# Fitting a nanobody to a DUF2007 domain

How does a binder cover a hydrophobic patch that is bordered by charge? Burying nonpolar side chains is favorable, but nearby carboxylates and backbone groups need either water or a new hydrogen-bond partner. Our target, a DUF2007 domain-containing protein from Cytophagales, poses this problem where a partly acidic helix lies beside an exposed strand.

Target sequence: MTDWQKVYSDRTEYRANIVVSVLEDKGIQPVLINKKDAAYQLGQFEVHVVADDVIRAIKIIKDDIKFE

Starting nanobody: EVQLVESGGGVVQPGGSLRLSCAASGFTISRYIMYWYRQAAGIERELIAIISTRGFTNYVDSVKGRFTISRDNSENTMYLQMNSLRAEDTGLYYCARLPLRRGRYRTPSYGGLHWGQGTLVTVSS

Folding the sequences together gives this model.
């Protein structure tokens, strides 16, 4: 049983926080998970949303955010 | 024209406090996601605090619990309250808005897109 799913990950905390802030403004409640301590070779910052929000969150990230 | 002016930096002892201000003109700050970032010599720029258009605040772990981002929409000004300052907080502090073009947010470039000169924070004994 999985209530939360990853919709974004990044090596940098700042990009993950931007994604969180954009999703919050769109009425989605994300959770930011720092997996840096759990991964020996990778620092990862993951953005998770509840299953009901996954499709909308992925679309928002794809369509509304462009990282350079 | 869009302008952001940072102020409030200075020299403080470890454990001290400072309040930074970001005065905005040419746009309404409540319509944009706004953030603070900092840069010390030889270190990548680091976003440290972000406030969404709906007022949600988020912080990187290194400042969480010590720094508070806020805004005063009537003054069109964003603030960063910095408490319990440490030597590693020393650096040049900038405010920014997350650019929004045709409904898309874009990351600011590290290559020189500073709207102002920043404000220097030095934490030293």
């Amino acid at each position: 049983m999985t209530d939360w799913q990853k919709v974004y990950s990044d090596r940098t905390e700042y990009r993950a926080n931007i994604v969180v802030s954009v999703l919050e403004d769109k009425g989605i409640q994300p959770v930011l998970i720092n997996k840096k301590d759990a991964a020996y070779q990778l620092g990862q910052f993951e953005v998770h949303v509840v299953a009901d929000d996954v499709i909308r969150a992925i679309k928002i990230i794809k369509d509304d955010i462009k990282f350079e | 024209e869009v302008q952001l002016v940072e102020s409030g930096g200075g020299v403080v002892q470890p454990g001290g406090s400072l309040r930074l201000s970001c005065a905005a003109s040419g746009f309404t700050i409540s319509r944009y996601i706004m953030y603070w970032y900092r840069q010390a010599a030889g270190i990548e720029r680091e976003l440290i605090a972000i406030i969404s258009t709906r007022g949600f605040t988020n912080y990187v772990d290194s400042v969480k619990g010590r720094f508070t981002i806020s805004r005063d929409n009537s003054e069109n000004t964003m603030y960063l309250q910095m408490n319990s300052l440490r030597a590693e907080d020393t650096g040049l502090y900038y405010c920014a808005r997350l650019p929004l073009r045709r409904g898309r947010y874009r990351t600011p470039s590290y290559g020189g897109l500073h709207w102002g000169q920043g404000t220097l924070v030095t934490v030293s004994s």

All structures and binding outcomes here are computational predictions, and none has been measured. Each design adds mutations to the best one so far, called the working design, and is compared with it. Residues are numbered sequentially along each chain, without an antibody numbering scheme.

## CDR2 and its neighbors along the helix

The first design combines Thr53Lys and Leu98Phe. The binder's Thr53, in CDR2, hydrogen-bonds to target Asp25, while its Leu98, in CDR3, rests against target Ile18. Predicted affinity is far lower, and no reliable bound structure emerges. Lysine beside aspartate looks attractive, but either larger side chain may fit poorly.

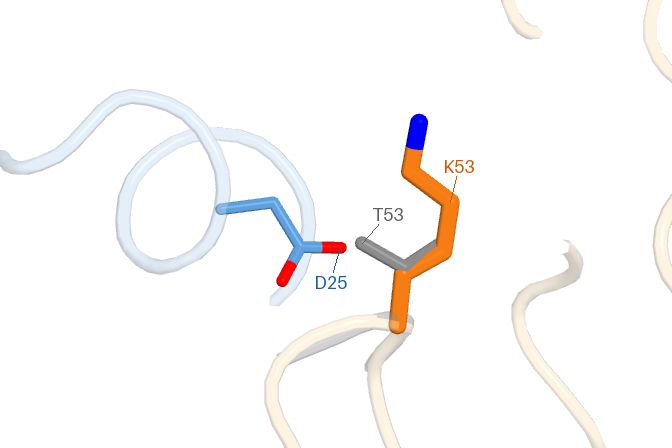
Thr53Lys beside target Asp25, with the old side chain in gray, the new one in orange and target residues in blue. Dashes in these pictures mark polar contacts in a single prediction; the discussion ignores those that don't recur across predictions.

Phe56Arg replaces a CDR2 ring that lies against target Glu24. Computed binding drops sharply, leaving the nanobody's placement uncertain. Opposite charge is apparently no substitute for the ring's packing surface.

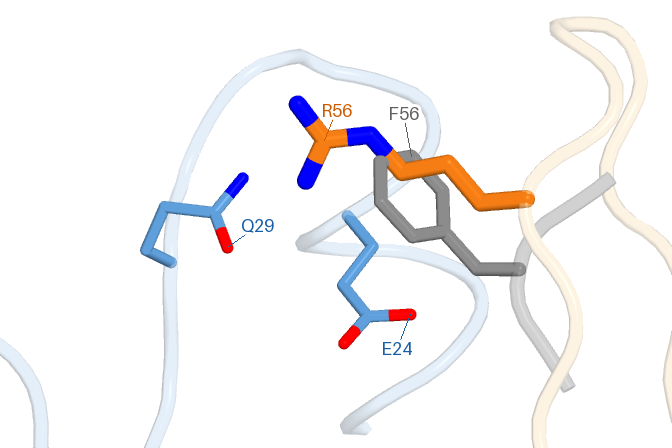
Phe56Arg with target Glu24 and Gln29.

Ile33Tyr changes a CDR1 residue touching target Ser21 and Val22, and Phe56Tyr adds a hydroxyl to the ring over target Glu24. The pair is expected to hurt badly, and the complex cannot be modelled with confidence. Crowding at binder position 33 is plausible, since that is the larger change in shape.

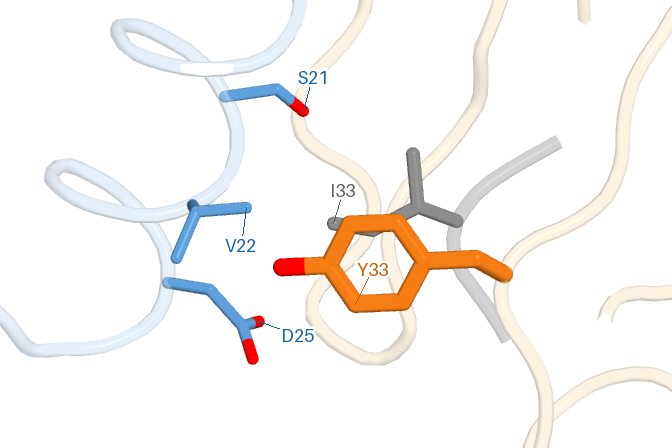
Ile33Tyr with target Ser21, Val22 and Asp25.

Next come Thr53Tyr and Arg104Tyr. The threonine hydrogen-bonds to target Asp25, and the CDR3 arginine to the backbone of target Asp63. Predicted affinity falls a long way. Without a trustworthy structure, the loss cannot be traced to either ring.

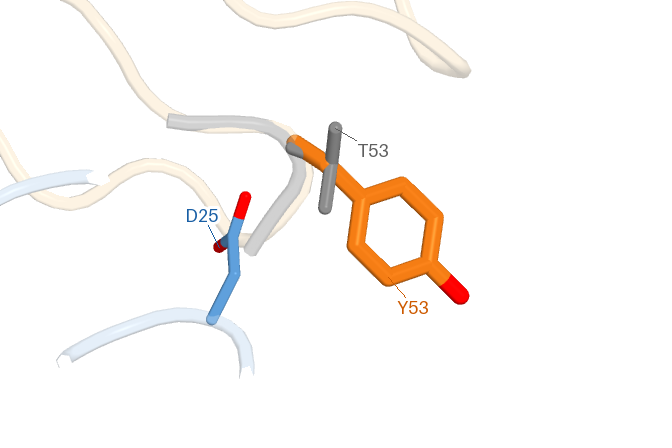
Thr53Tyr near target Asp25, with the variant laid onto the working design's pose.

Ile50Leu moves a single branch in a CDR2 side chain that sits against target Ile18 and Ser21. Computed binding goes down steeply, with no dependable docking arrangement. The two isomers are similarly hydrophobic, so shape is the likely issue.

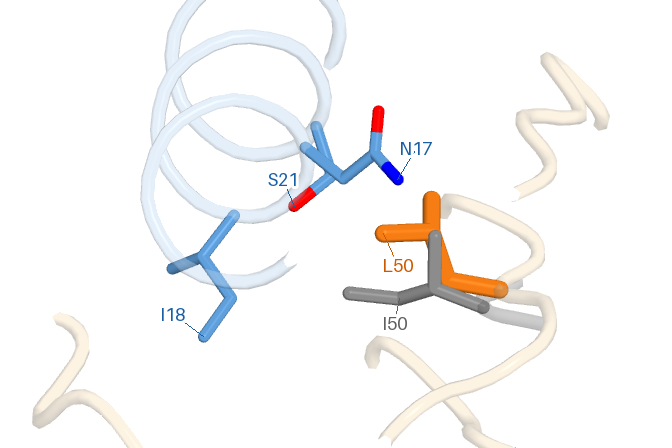
Ile50Leu with target Asn17, Ile18 and Ser21.

Ile50Tyr puts an aromatic ring at that same contact with target Ile18 and Ser21. Predicted affinity is lower, though the loss is smaller than with leucine. The pose is again uncertain. Size alone cannot explain the order, and both replacements may miss isoleucine's branching close to the backbone.

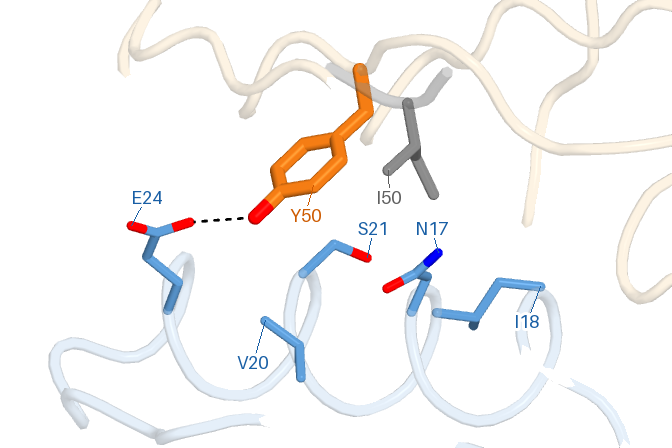
Ile50Tyr with target Asn17, Ile18, Val20, Ser21 and Glu24.

## The strand edge and the end of the helix

Tyr105Met and Arg106Trp alter adjacent CDR3 residues. The tyrosine touches target Val22 and pairs its backbone with target Asp64 and Lys66. The arginine forms a salt bridge with target Glu68 while lying against the like-charged Lys66. Together the mutations are expected to hurt greatly. No convincing pose remains to show whether the lost ring, the lost charge or the added bulk matters most.

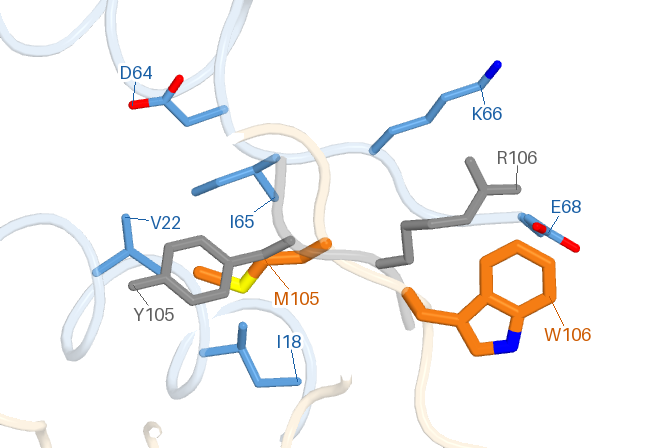
Tyr105Met and Arg106Trp with target Val22, Asp64, Lys66 and Glu68.

Arg54Asn shortens a CDR2 residue that hydrogen-bonds to the backbone of target Glu24 and both packs against and bonds to target Asp25. Computed binding is much weaker, and the bound geometry is unresolved. Asparagine may lack the reach or the charge that suits this acidic end of the helix.

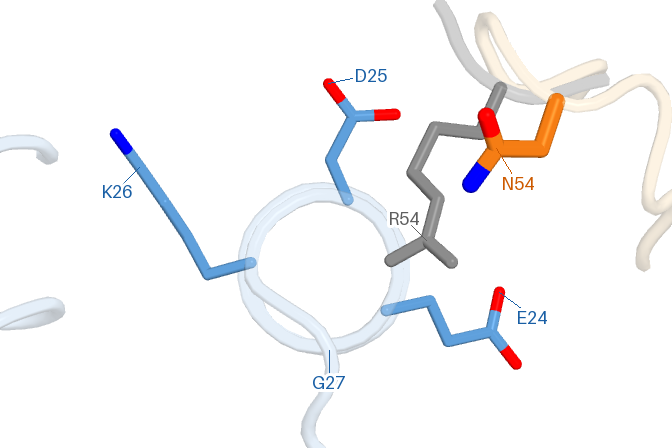
Arg54Asn with target Glu24, Asp25, Lys26 and Gly27.

Arg104Ile and Arg106Tyr replace the arginine that bonds to the backbone of target Asp63 and the one beside target Lys66 and Glu68. Predicted affinity is far higher, and this becomes the working design. The new tyrosine lies against target Lys66, while the isoleucine only grazes target Asp63, Asp64 and Lys66. Elsewhere, binder Asp61 gains a hydrogen bond to target Asn34. Less positive charge around the lysine may outweigh the lost salt bridge, though the credit belongs to the pair.

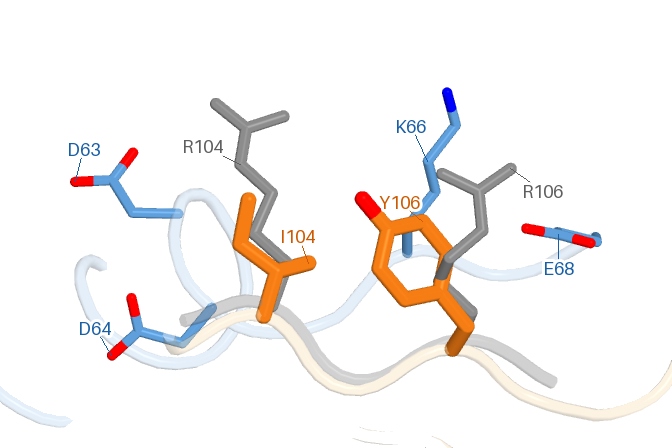
Arg104Ile and Arg106Tyr with target Asp63, Asp64, Lys66 and Glu68.

Thr53Ile and Thr107Ile each remove a hydroxyl. Binder Thr53 bonds to target Asp25, while binder Thr107 touches target Ile18 and Phe67 and pairs with the backbone of target Lys66. Computed binding goes up, and both mutations are carried forward.

Binder Ile53 loses the side-chain hydrogen bond but keeps its backbone bond and packing with target Asp25. Binder Ile107 adds contacts with target Arg15 and Ile65, plus a backbone bond to target Glu68, while the bond from binder Asp61 to target Asn34 disappears. Better nonpolar packing and longer strand pairing could explain the joint gain.

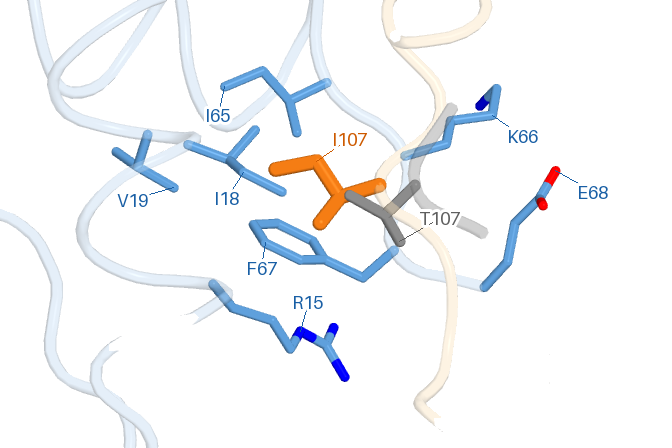
Thr107Ile with target Arg15, Ile18, Ile65, Lys66, Phe67 and Glu68.

Ser52Met changes a hydrogen-bond partner of target Asp25, and Tyr105Asn changes the ring on target Val22. Predicted affinity is much lower, with no well-defined complex. Placing a nonpolar group by the carboxylate could be costly, as could placing a polar one by the valine.

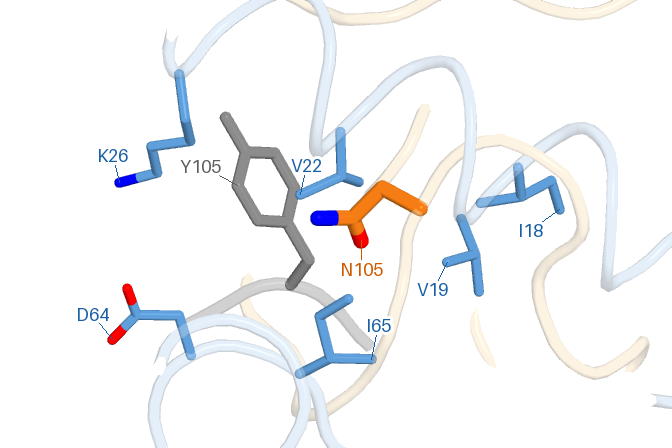
Tyr105Asn laid onto the working design's pose, with target Ile18, Val22, Asp64 and Ile65.

Phe56Ile and Tyr105Ser exchange the aromatic residues that cover target Glu24 and Val22, respectively. Computed binding falls heavily, and the nanobody cannot be placed reliably. Lost packing surface at either site is a reasonable guess.

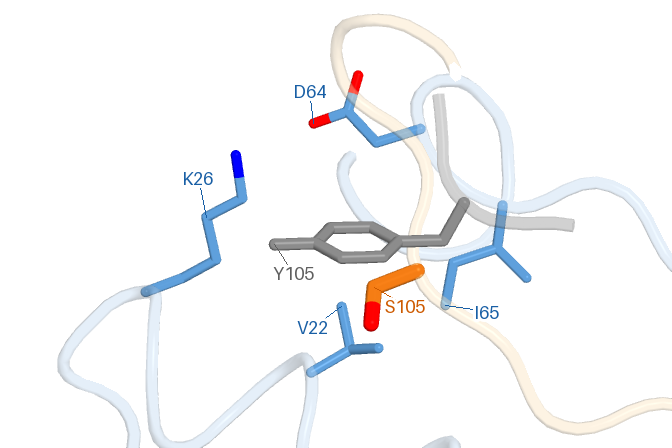
Tyr105Ser overlaid on the working design's pose, with target Val22, Lys26, Asp64 and Ile65.

## The flanks of CDR3

Leu98Met alters a contact with target Ile18, while Ser109Thr enlarges a residue that only brushes target Glu68. This design is expected to hurt considerably. Yet the methionine still meets target Ile18, the threonine bonds to the backbone of target Glu68, and binder Asn58 gains a hydrogen bond to target Ser21. These contacts do not explain the loss.

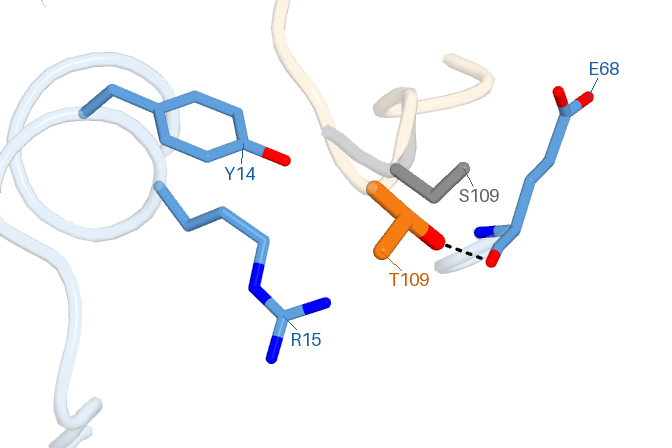
Ser109Thr with target Tyr14, Arg15 and Glu68.

Tyr105Leu and Ser109Arg revisit the ring on target Val22 and the serine near target Glu68. Predicted affinity drops substantially. Leucine preserves the valine contact and strand pairing, while arginine makes a backbone hydrogen bond to target Tyr14 but sits near target Arg15. Contacts along the helix also shuffle: among other changes, binder Ile33 and Ile50 leave target Ser21, and binder Ile53 stops packing against target Asp25. Charge repulsion or the altered seating may be responsible.

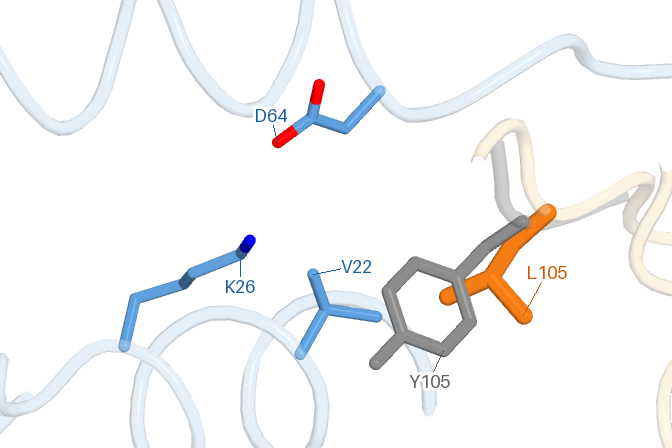
Tyr105Leu with target Val22, Lys26 and Asp64.

Phe56Tyr now comes with Tyr110Glu. The phenylalanine rests on target Glu24, and the CDR3 tyrosine makes only glancing contact with target Tyr14. Computed binding is essentially unchanged, so the working design stays. Binder Tyr56 keeps its packing, while binder Glu110 hydrogen-bonds to target Thr12 and touches both it and Tyr14. Both mutations may be tolerated, or their effects may cancel.

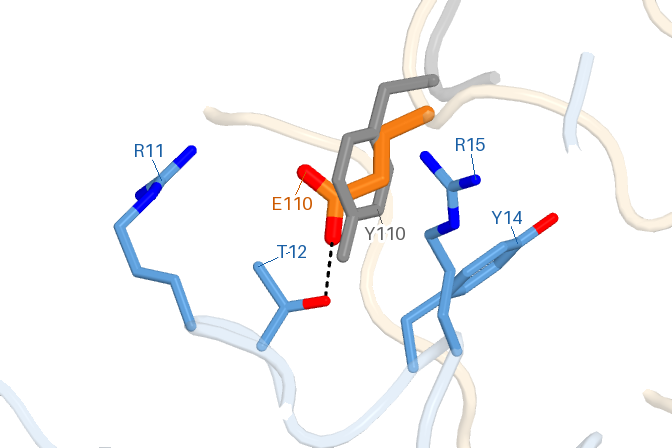
Tyr110Glu with target Arg11, Thr12, Tyr14 and Arg15.

## The acidic rim and the patch beside it

Phe56Ser and Asn58Asp both face target Glu24, which the ring covers and the asparagine hydrogen-bonds to. Predicted affinity is far lower. Serine still touches the glutamate, but aspartate replaces the hydrogen bond with a nearby negative charge. Repulsion is a likely contributor, perhaps compounded by the missing ring.

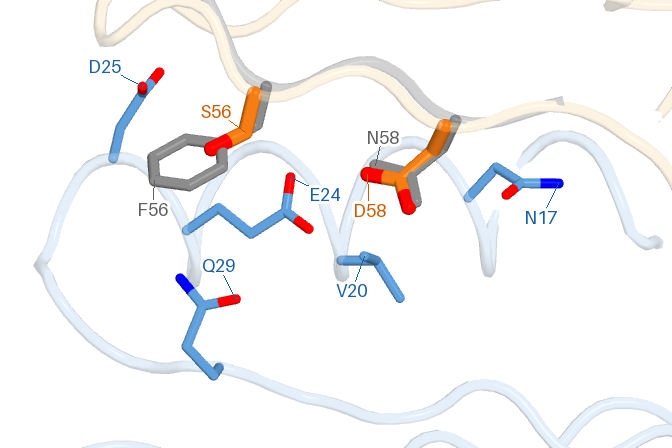
Phe56Ser and Asn58Asp with target Asn17, Val20, Glu24, Asp25 and Gln29.

Arg54Tyr changes a residue lying against target Asp25, and Tyr106Arg restores arginine where the ring now touches target Lys66 and Glu68. Computed binding goes down. Binder Tyr54 retains the contacts with target Asp25, although binder Ile53 loses its packing there. Binder Arg106 regains the salt bridge to target Glu68 along with its like-charge approach to Lys66. That fits a cost for positive charge near the lysine, but either mutation could contribute.

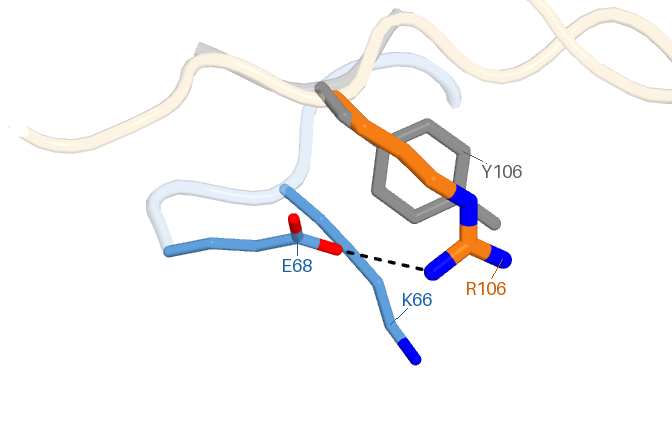
Tyr106Arg with target Lys66 and Glu68.

Ile107Val trims one carbon from the side chain lodged among target Arg15, Ile18, Ile65 and Phe67. It is expected to help, and valine is kept. The backbone bonds to target Lys66 and Glu68 persist, as does packing with Ile18 and Phe67, while target Tyr14 replaces Arg15 and Ile65 as a neighbor. Binder Leu47 also shifts from target Ile18 to Asn17. The smaller side chain probably settles more comfortably between helix and strand.

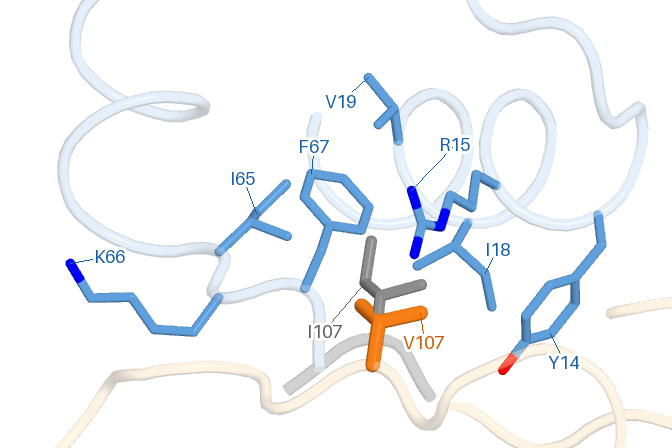
Ile107Val with target Tyr14, Arg15, Ile18, Ile65 and Phe67.

## The whole interface

The best design of the series carries Thr53Ile, Arg104Ile, Arg106Tyr and Thr107Val. Its predicted affinity is far higher than that of the starting nanobody, and its interface is modelled with confidence.

Final sequence: EVQLVESGGGVVQPGGSLRLSCAASGFTISRYIMYWYRQAAGIERELIAIISIRGFTNYVDSVKGRFTISRDNSENTMYLQMNSLRAEDTGLYYCARLPLRRGIYYVPSYGGLHWGQGTLVTVSS

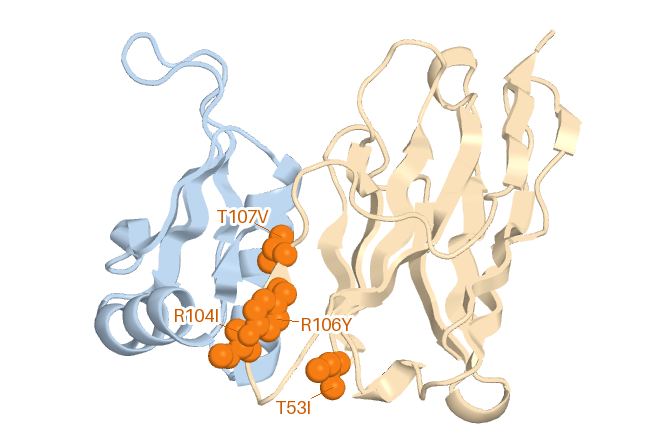
The final complex, with the target in pale blue, the binder in pale orange and side chains that differ from the start as orange spheres.

Along the target's strand, the predictions favor backbone pairing supported by uncharged side chains. Binder positions 105 and 107 supply the hydrogen bonds to target Asp64, Lys66 and Glu68. Position 107 suits a compact hydrophobic residue against target Tyr14, Ile18 and Phe67, with valine ahead of isoleucine. Binder Ile104 and Tyr106, taken together, are preferred to arginines around target Lys66. Tyrosine at binder position 105 looks worth keeping over target Val22, although it is only ever replaced alongside another mutation.

Along the helix, the predictions favor isoleucine at binder position 50, arginine over asparagine at 54, and an aromatic ring at 56. Paired mutations give more tentative support to the binder's aliphatic Ile33 and Leu98, and to its neutral hydrogen-bond donors Ser52 and Asn58, which face target Asp25 and Glu24. Binder position 53 accommodates isoleucine, with its backbone still bonding to the aspartate.

The modelled results argue against negative charge beside target Glu24, positive charge beside target Lys66 or Arg15, and bulky rings in place of the aliphatic helix contacts. Simply offering an opposite charge to an acidic residue is not enough, as the predictions for this target favor side chains that fit its shape while preserving the backbone hydrogen bonds.